Editing a nanobody against a FlgD/Vpr Ig-like domain

The target is a FlgD/Vpr Ig-like domain-containing protein from Bacteroides sp. SM23_62.

Target sequence: MVPNEFELGQNYPNPFNPTTHIQYAIARTADVSLSIFDLMGREIKTLVSDKKSQGSYTAIWDGTDNTGQKVASGIYFYRLKSDGITLTKRMVLLR

Starting nanobody, numbered sequentially rather than by an antibody scheme: EVQLVESGGGLVQPGGSLRLSCAASGYTSSIWYIGWYRQAPGKGREFVAAILSSGLTLYADSVKGRFTISRDNSKNTVYLQMNSLRAEDTAVYYCAADLEGDPPSVYWGQGTQVTVSS

A model of the two together, with the target as the first chain:
Amino acid sequence: MVPNEFELGQNYPNPFNPTTHIQYAIARTADVSLSIFDLMGREIKTLVSDKKSQGSYTAIWDGTDNTGQKVASGIYFYRLKSDGITLTKRMVLLR
Amino acid sequence: EVQLVESGGGLVQPGGSLRLSCAASGYTSSIWYIGWYRQAPGKGREFVAAILSSGLTLYADSVKGRFTISRDNSKNTVYLQMNSLRAEDTAVYYCAADLEGDPPSVYWGQGTQVTVSS
Repeated sequence: MVPNEFELGQNYPNPFNPTTHIQYAIARTADVSLSIFDLMGREIKTLVSDKKSQGSYTAIWDGTDNTGQKVASGIYFYRLKSDGITLTKRMVLLR
Repeated sequence: EVQLVESGGGLVQPGGSLRLSCAASGYTSSIWYIGWYRQAPGKGREFVAAILSSGLTLYADSVKGRFTISRDNSKNTVYLQMNSLRAEDTAVYYCAADLEGDPPSVYWGQGTQVTVSS
């Protein structure tokens, strides 16, 4: 399983409460960030921030911010940045 | 150009009711999400309520049971019925819409003031 493109999957489950999984693919070794944002563009949580080799990965979000506090029901964005590529998807937290 | 026009704000006593409207126009793709955020003086903008294209409704915990979001048959106008208003509901209420497609395309209205005061 060797991805040739950077990819960002739709989270599952969606809607979720409070845990969801995000699959993503890295096409070549690069620094990777995967972060959660609210609709205003404020960063809520950093899920991934390190160098990743080519491969397929899964990140898990438990509906908490960087301080460990629960965030409210609503629409959130998750954004993968790596190697000049930016991919963004939306997800629905429904408590 | 997408435009969101809010209306229905005003001054009301605690325990009172208001109904906000948001009319959406100028979009070239379907609206996936439309809803309401609010910003009290000196605070950040926070989620209030929304309705998805699927019909799913979402509410912040602080407004559940008091506020109801609905939309007209065209899905171009949404309403926020606000009952049992409290002083902490005082804020500028903003309509927000997110269009179908990737990446997300989020648009905001200019806001309508709601003031709950005796």

All structures and outcomes here are computed predictions, not measurements, and real binding may differ.

1. What does W32K do in the binder's CDR1? Prediction: it ranks far worse than the starting design, which remains the baseline until a trial beats it. The binder's Trp32 lies against the target's Ile75, Arg90 and Val92, while lysine reaches only Arg90. The likely cost is losing an aromatic cover for two hydrophobic residues while placing a positive charge beside an arginine.

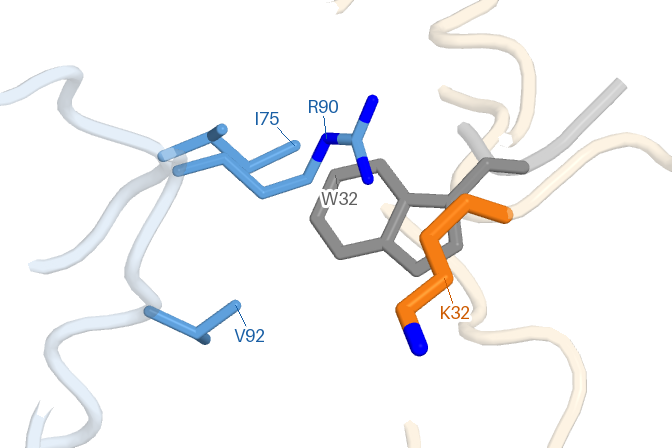
W32K beside target Ile75, Arg90 and Val92, with the old side chain in gray, the new one in orange and target residues in blue. These views use one predicted model apiece and draw its polar contacts as dashes; some don't hold up in repeat predictions, and the text doesn't count them.

2. How does A96F fare in CDR3? Prediction: it comes out behind. The binder's Ala96 only grazes target Leu39, whereas phenylalanine presses against both Leu39 and Ile75. But the binder's Trp32 loses target Ile75 and Val92, its Tyr33 picks up Arg90 and Val92, and its Tyr37 leaves Met40. The added ring seems to earn its contacts by disturbing its neighbours.

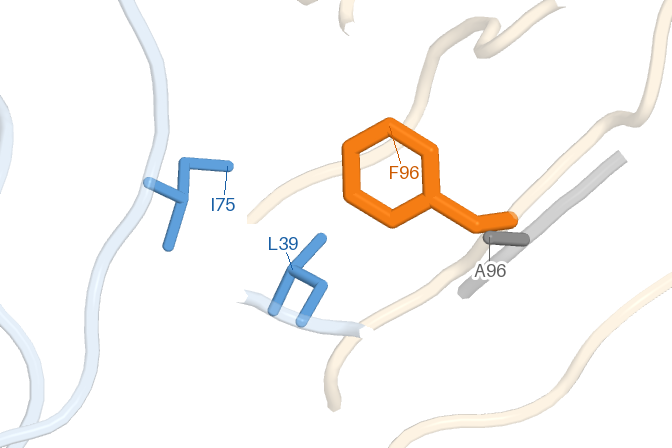
A96F with target Leu39 and Ile75.

3. What happens with D102I, further along CDR3? Prediction: the design is predicted to bind worse. The binder's Asp102 forms a salt bridge with target Lys89. Isoleucine has no charge to offer and only skims Thr88, Lys89 and Arg90, so it apparently gains little on this polar stretch.

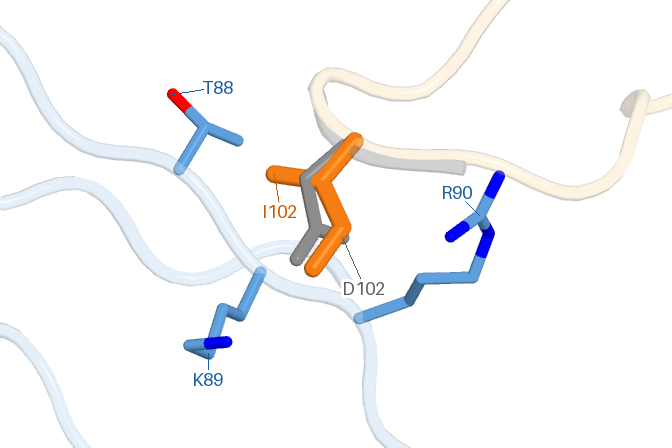
D102I with target Thr88, Lys89 and Arg90.

4. What if CDR1 takes S29G and W32Y together? Prediction: the pair ranks better and becomes the baseline. Binder position 29 has no stable contact with the target before or after. Tyr32 keeps tryptophan's contacts with target Ile75, Arg90 and Val92, suggesting that a smaller aromatic ring is enough. The binder's Asp98 also gains target Ile75, while its Phe47 loses Gly74. Neither edit can be credited alone.

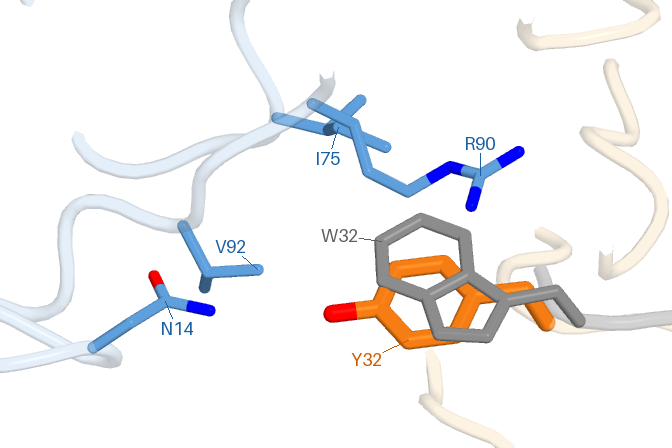
W32Y with target Asn14, Ile75, Arg90 and Val92.

5. How do L56I in CDR2 and P103E in CDR3 compare with the baseline? Prediction: they rank worse. Binder residue 56 trades target Leu94 for Pro15, and Glu103 makes a backbone hydrogen bond to target Arg90, which proline only brushed. Meanwhile the binder's Tyr32 loses target Ile75 and Val92. That loss may outweigh the new bond and the contacts that binder Tyr33 and Phe47 gain with target Leu39 and Gly74.

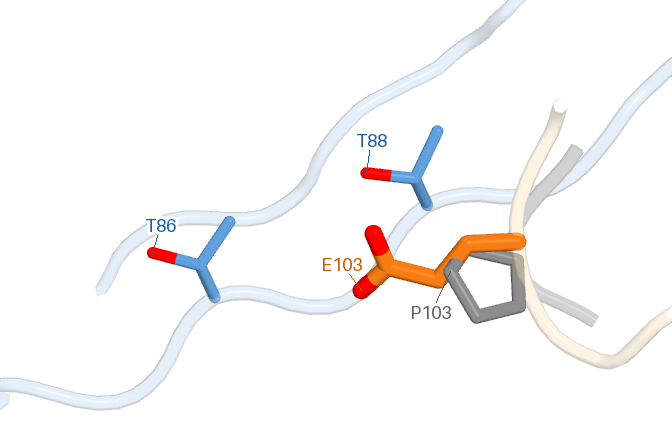
P103E with target Thr86 and Thr88.

6. And if P103E is paired with E100G? Prediction: this pair comes out behind. The binder's Glu103 again bonds to target Arg90 through the backbone, while residue 100 stays at the fringe of that arginine. Binder Tyr33 gains target Leu39, but Phe47 loses Ser73 and Tyr32 again loses Ile75 and Val92. The repeated pattern casts suspicion on P103E, perhaps because proline shapes the loop, though neither trial isolates it.

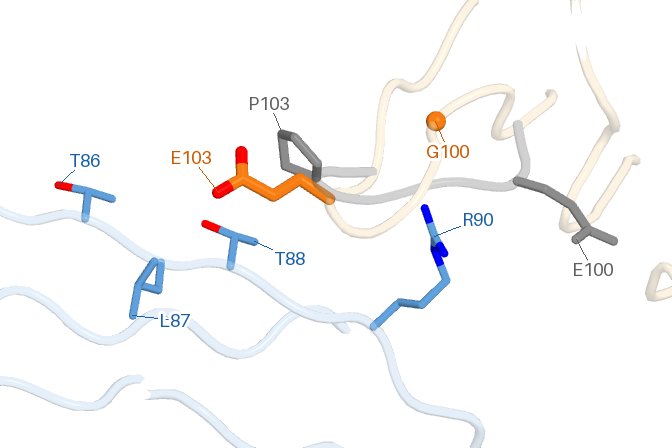
P103E and E100G with target Thr86, Leu87, Thr88 and Arg90.

7. What comes of L56S with D98E? Prediction: the design ranks far worse. In the baseline, binder Leu56 rests on target Leu94, and binder Asp98 lies against Ile75 and forms a salt bridge with Arg90. The edited nanobody cannot be placed reliably, so its contacts are unknown. Serine gives up hydrophobic surface and glutamate carries the charge further out, and either could be responsible.

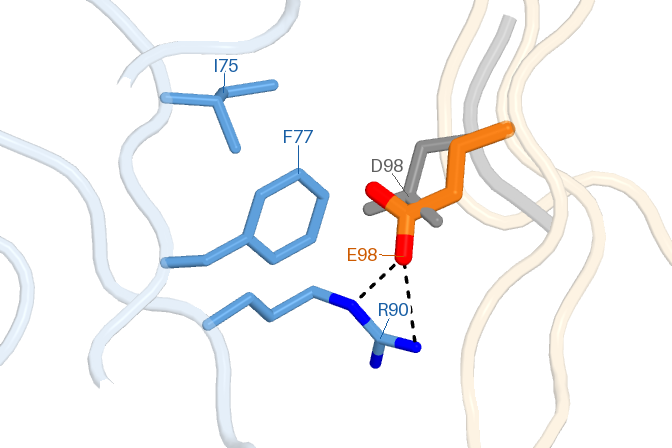
D98E with target Ile75, Phe77 and Arg90.

8. Where do L58Y and Y59T in CDR2 leave the design? Prediction: it is predicted to bind worse. The binder's Tyr58 keeps leucine's contacts with target Gly74, Val92 and Leu94 and adds Ser73. Binder position 59 makes no lasting contact in either form. The contacts do not explain this result.

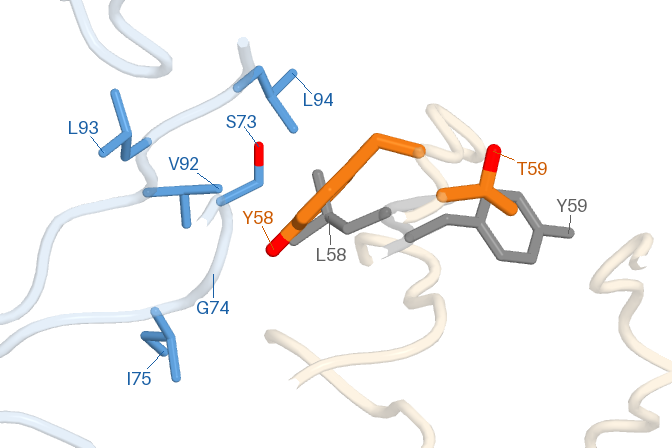
L58Y and Y59T with target Ser73, Gly74, Val92 and Leu94.

9. What does one added methyl group, G101A, do in CDR3? Prediction: it ranks worse. The backbone hydrogen bond from binder residue 101 to target Arg90 survives. However, binder Asp102 loses its salt bridge with target Lys89, and binder Asp98 exchanges Ile75 for Phe77. Glycine may allow a loop shape that is harder to adopt with a side chain.

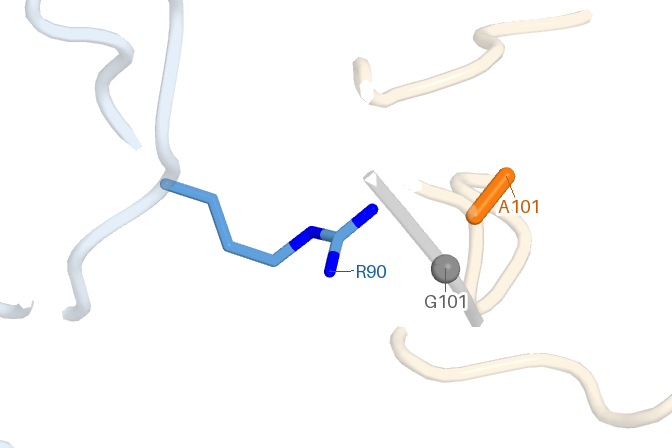
G101A with target Arg90.

10. How does A96F fare alongside V106A? Prediction: the combination comes out far behind. Binder Phe96 again reaches target Leu39 and Ile75, but Ala106 loses valine's hold on Leu39 and Phe77. Binder Tyr32 also loses target Val92, and Asp98 loses Ile75. New contacts, including a hydrogen bond from binder Lys64 to the backbone of target Arg95, do not appear to compensate. Bulk at position 96 seems a poor substitute for valine at 106.

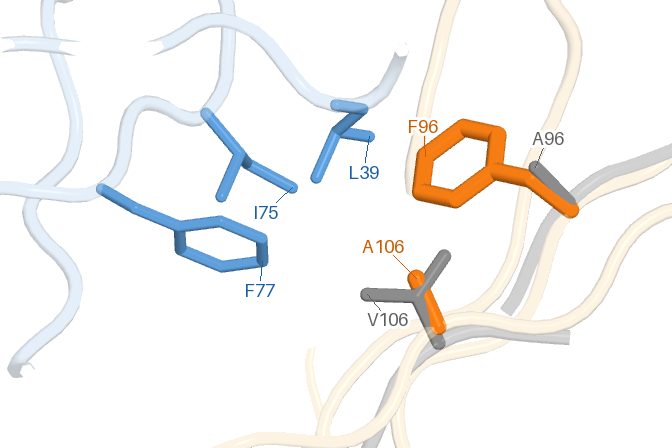
V106A and A96F with target Leu39, Ile75 and Phe77.

11. What is the effect of L56E on its own? Prediction: the design is predicted to bind worse. Binder Glu56 still touches target Leu94, while binder Asp98 loses its contact with Ile75. A charged side chain is probably a poorer partner than leucine for this hydrophobic spot.

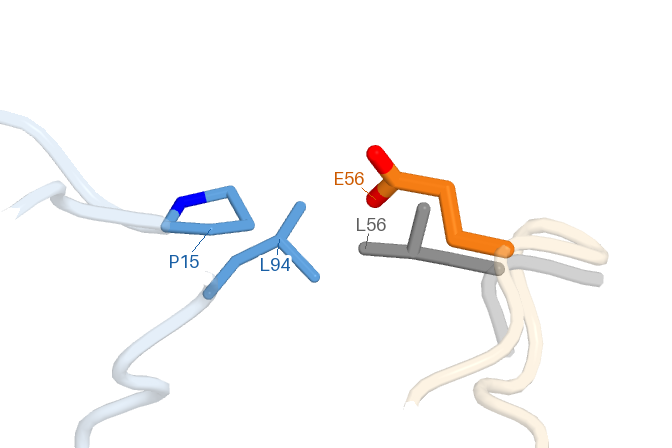
L56E with target Pro15 and Leu94.

12. What about L58G with S105T? Prediction: the pair comes out ahead, and both edits join the baseline. Binder Gly58 gives up leucine's packing on target Gly74, Val92 and Leu94, keeping only a light touch on Leu94. Binder residue 105 grazes Arg90 either way. The gains appear in CDR1, where Tyr32 hydrogen-bonds to target Asn14, and Tyr33 settles on target Gly74 and bonds to the backbone of Ile75. Removing the leucine may make room for this, although the two edits are not tested separately.

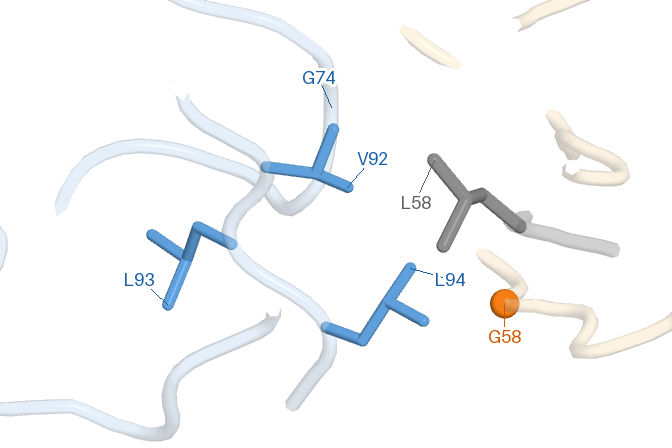
L58G with target Gly74, Val92, Leu93 and Leu94.

13. How does the design respond to Y33N and D98L? Prediction: it ranks far worse. No dependable binding arrangement emerges, so only the old contacts offer clues. Asparagine lacks the ring that binder Tyr33 lays across target Gly74, Ile75 and Val92, and leucine cannot replace Asp98's salt bridge to target Arg90. Either loss could matter.

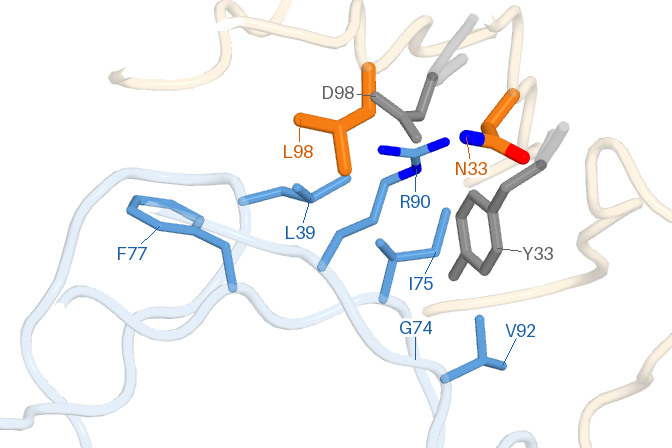
D98L and Y33N with target Gly74, Ile75, Arg90 and Val92.

14. What follows from Y32F with D98Q? Prediction: this design is predicted to bind far worse. Its position on the target is again too uncertain to read. Phenylalanine lacks the hydroxyl that binder Tyr32 can offer target Asn14, and glutamine removes the charge facing Arg90. A changed Asp98 is the common thread with trials 7 and 13, though always alongside another edit.

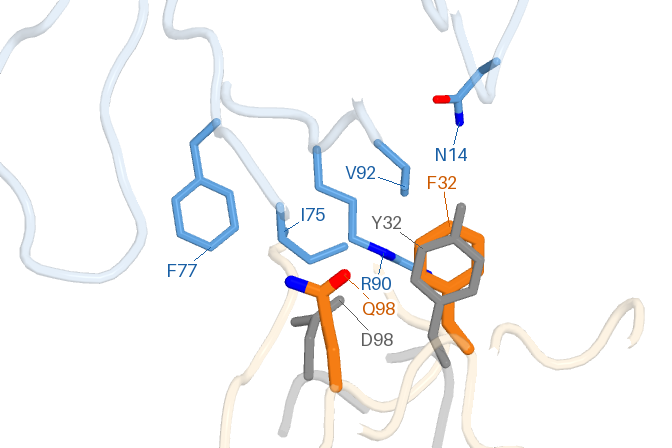
Y32F and D98Q with target Asn14, Ile75, Arg90 and Val92.

15. Where do D98N and G101V land? Prediction: they come out far behind. Binder Asn98 still lies against target Ile75 and Arg90, but a hydrogen bond replaces the salt bridge. Binder Val101 loses the backbone bond to Arg90, and Asp102 loses salt bridges to both target Lys89 and Arg90. Keeping aspartate's shape seems insufficient when so much of the surrounding polar network goes.

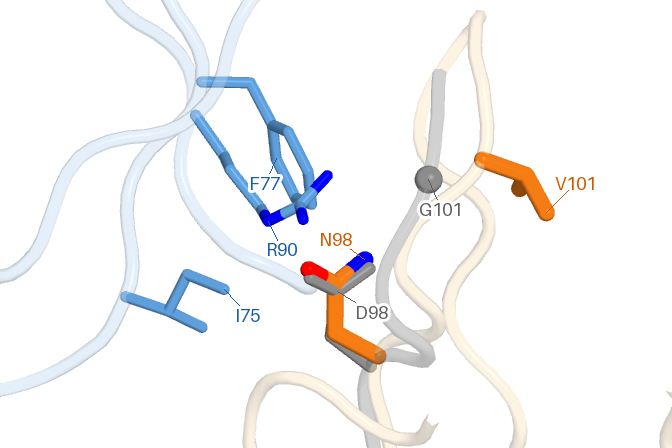
D98N and G101V with target Ile75, Phe77 and Arg90.

16. What do G101S and P104N do to CDR3? Prediction: the design ranks far worse. Binder Pro104 nestles against target Phe77, Thr88, Lys89 and Arg90, whereas asparagine only skims that surface. Binder Ser101 loses the backbone bond to Arg90. Although binder Pro103 now meets that arginine, Asp102's salt bridges and Tyr33's bond to target Ile75 disappear. The glycine and proline probably help fit the loop to this strand.

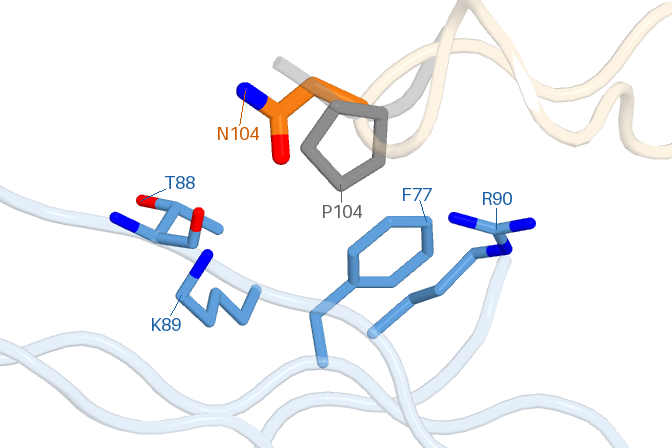
P104N with target Phe77, Thr88, Lys89 and Arg90.

17. What does E100G do alone? Prediction: it is predicted to bind better and joins the baseline. Binder Glu100 hardly meets target Arg90, but Gly100 makes a backbone hydrogen bond to it. In exchange, binder Leu99 loses its own backbone bond to Arg90, and Asp102 loses its salt bridge with target Lys89. Glycine may let the loop wrap the arginine more comfortably. The same edit makes no such bond in trial 6, with P103E and an earlier baseline, so context appears to matter.

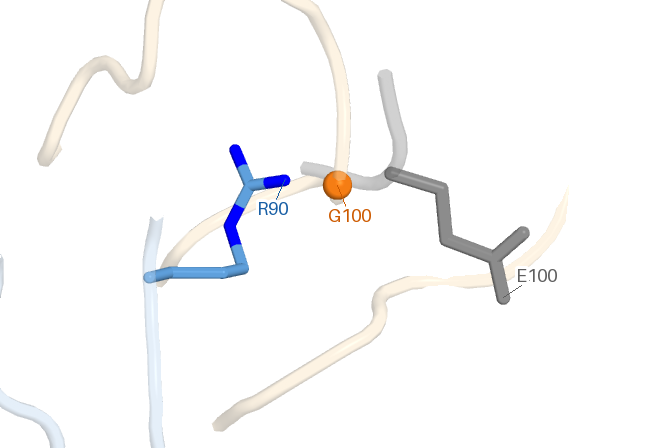
E100G with target Arg90.

18. How do G100A and V106T fare together? Prediction: they rank far worse and are not kept. Binder Ala100 loses the backbone bond to target Arg90. Thr106, similar to valine in size but more polar, keeps target Leu39 and loses Phe77. In CDR1, Tyr32 leaves target Ile75, and Tyr33 loses both Gly74 and its bond to Ile75. These small CDR3 changes seem to spread across the interface.

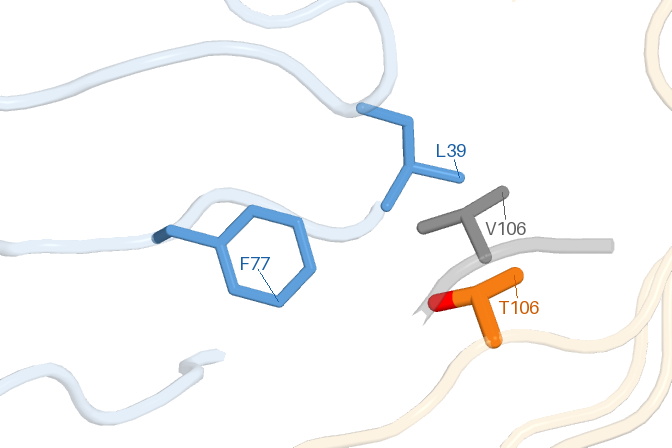
V106T with target Leu39 and Phe77.

The best design is the one from trial 17. It carries S29G, W32Y, L58G, E100G and S105T, ranks far better than the start and has a confidently predicted interface.

Final sequence: EVQLVESGGGLVQPGGSLRLSCAASGYTGSIYYIGWYRQAPGKGREFVAAILSSGLTGYADSVKGRFTISRDNSKNTVYLQMNSLRAEDTAVYYCAADLGGDPPTVYWGQGTQVTVSS

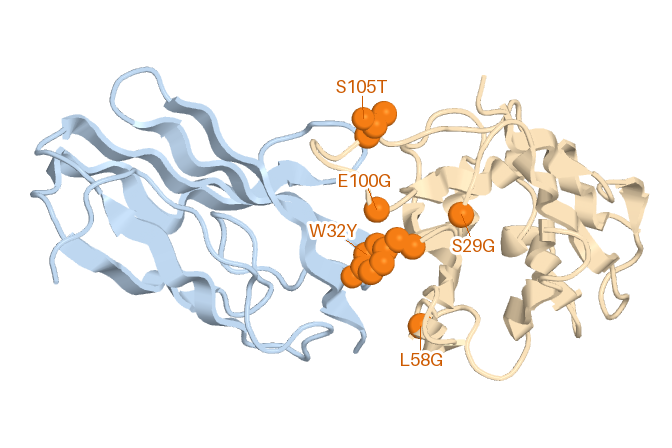
The whole final complex, with the target in pale blue, the binder in pale orange and side chains that differ from the start as orange spheres.

The predictions favor a binder that surrounds target Arg90 with CDR3. That means aspartate at binder position 98 for the salt bridge, glycines at 100 and 101 for backbone hydrogen bonds, and proline at 104 against target Phe77 and the Thr88 to Arg90 strand.

They also favor covering the hydrophobic surface nearby. Binder tyrosines at 32 and 33 lie over target Ile75 and Val92 while adding hydrogen bonds. Binder Val106 covers target Leu39 and Phe77, and the framework's Tyr37, Arg45 and Trp108 gather around target Leu39 and Met40. Binder Phe47 meets target Ser73 and Gly74, and the leucines at 52 and 56 end up against target Pro15. Small residues appear to suit binder positions 58 and 96.

On the binder, the predictions argue against lysine at 32, glutamate at 56, phenylalanine at 96, isoleucine at 102 and even a small side chain at 101. Every trial that replaces Asp98, Pro104 or Val106 ranks far worse, and both with P103E rank worse, so those residues look best left alone, although that evidence comes only from paired edits.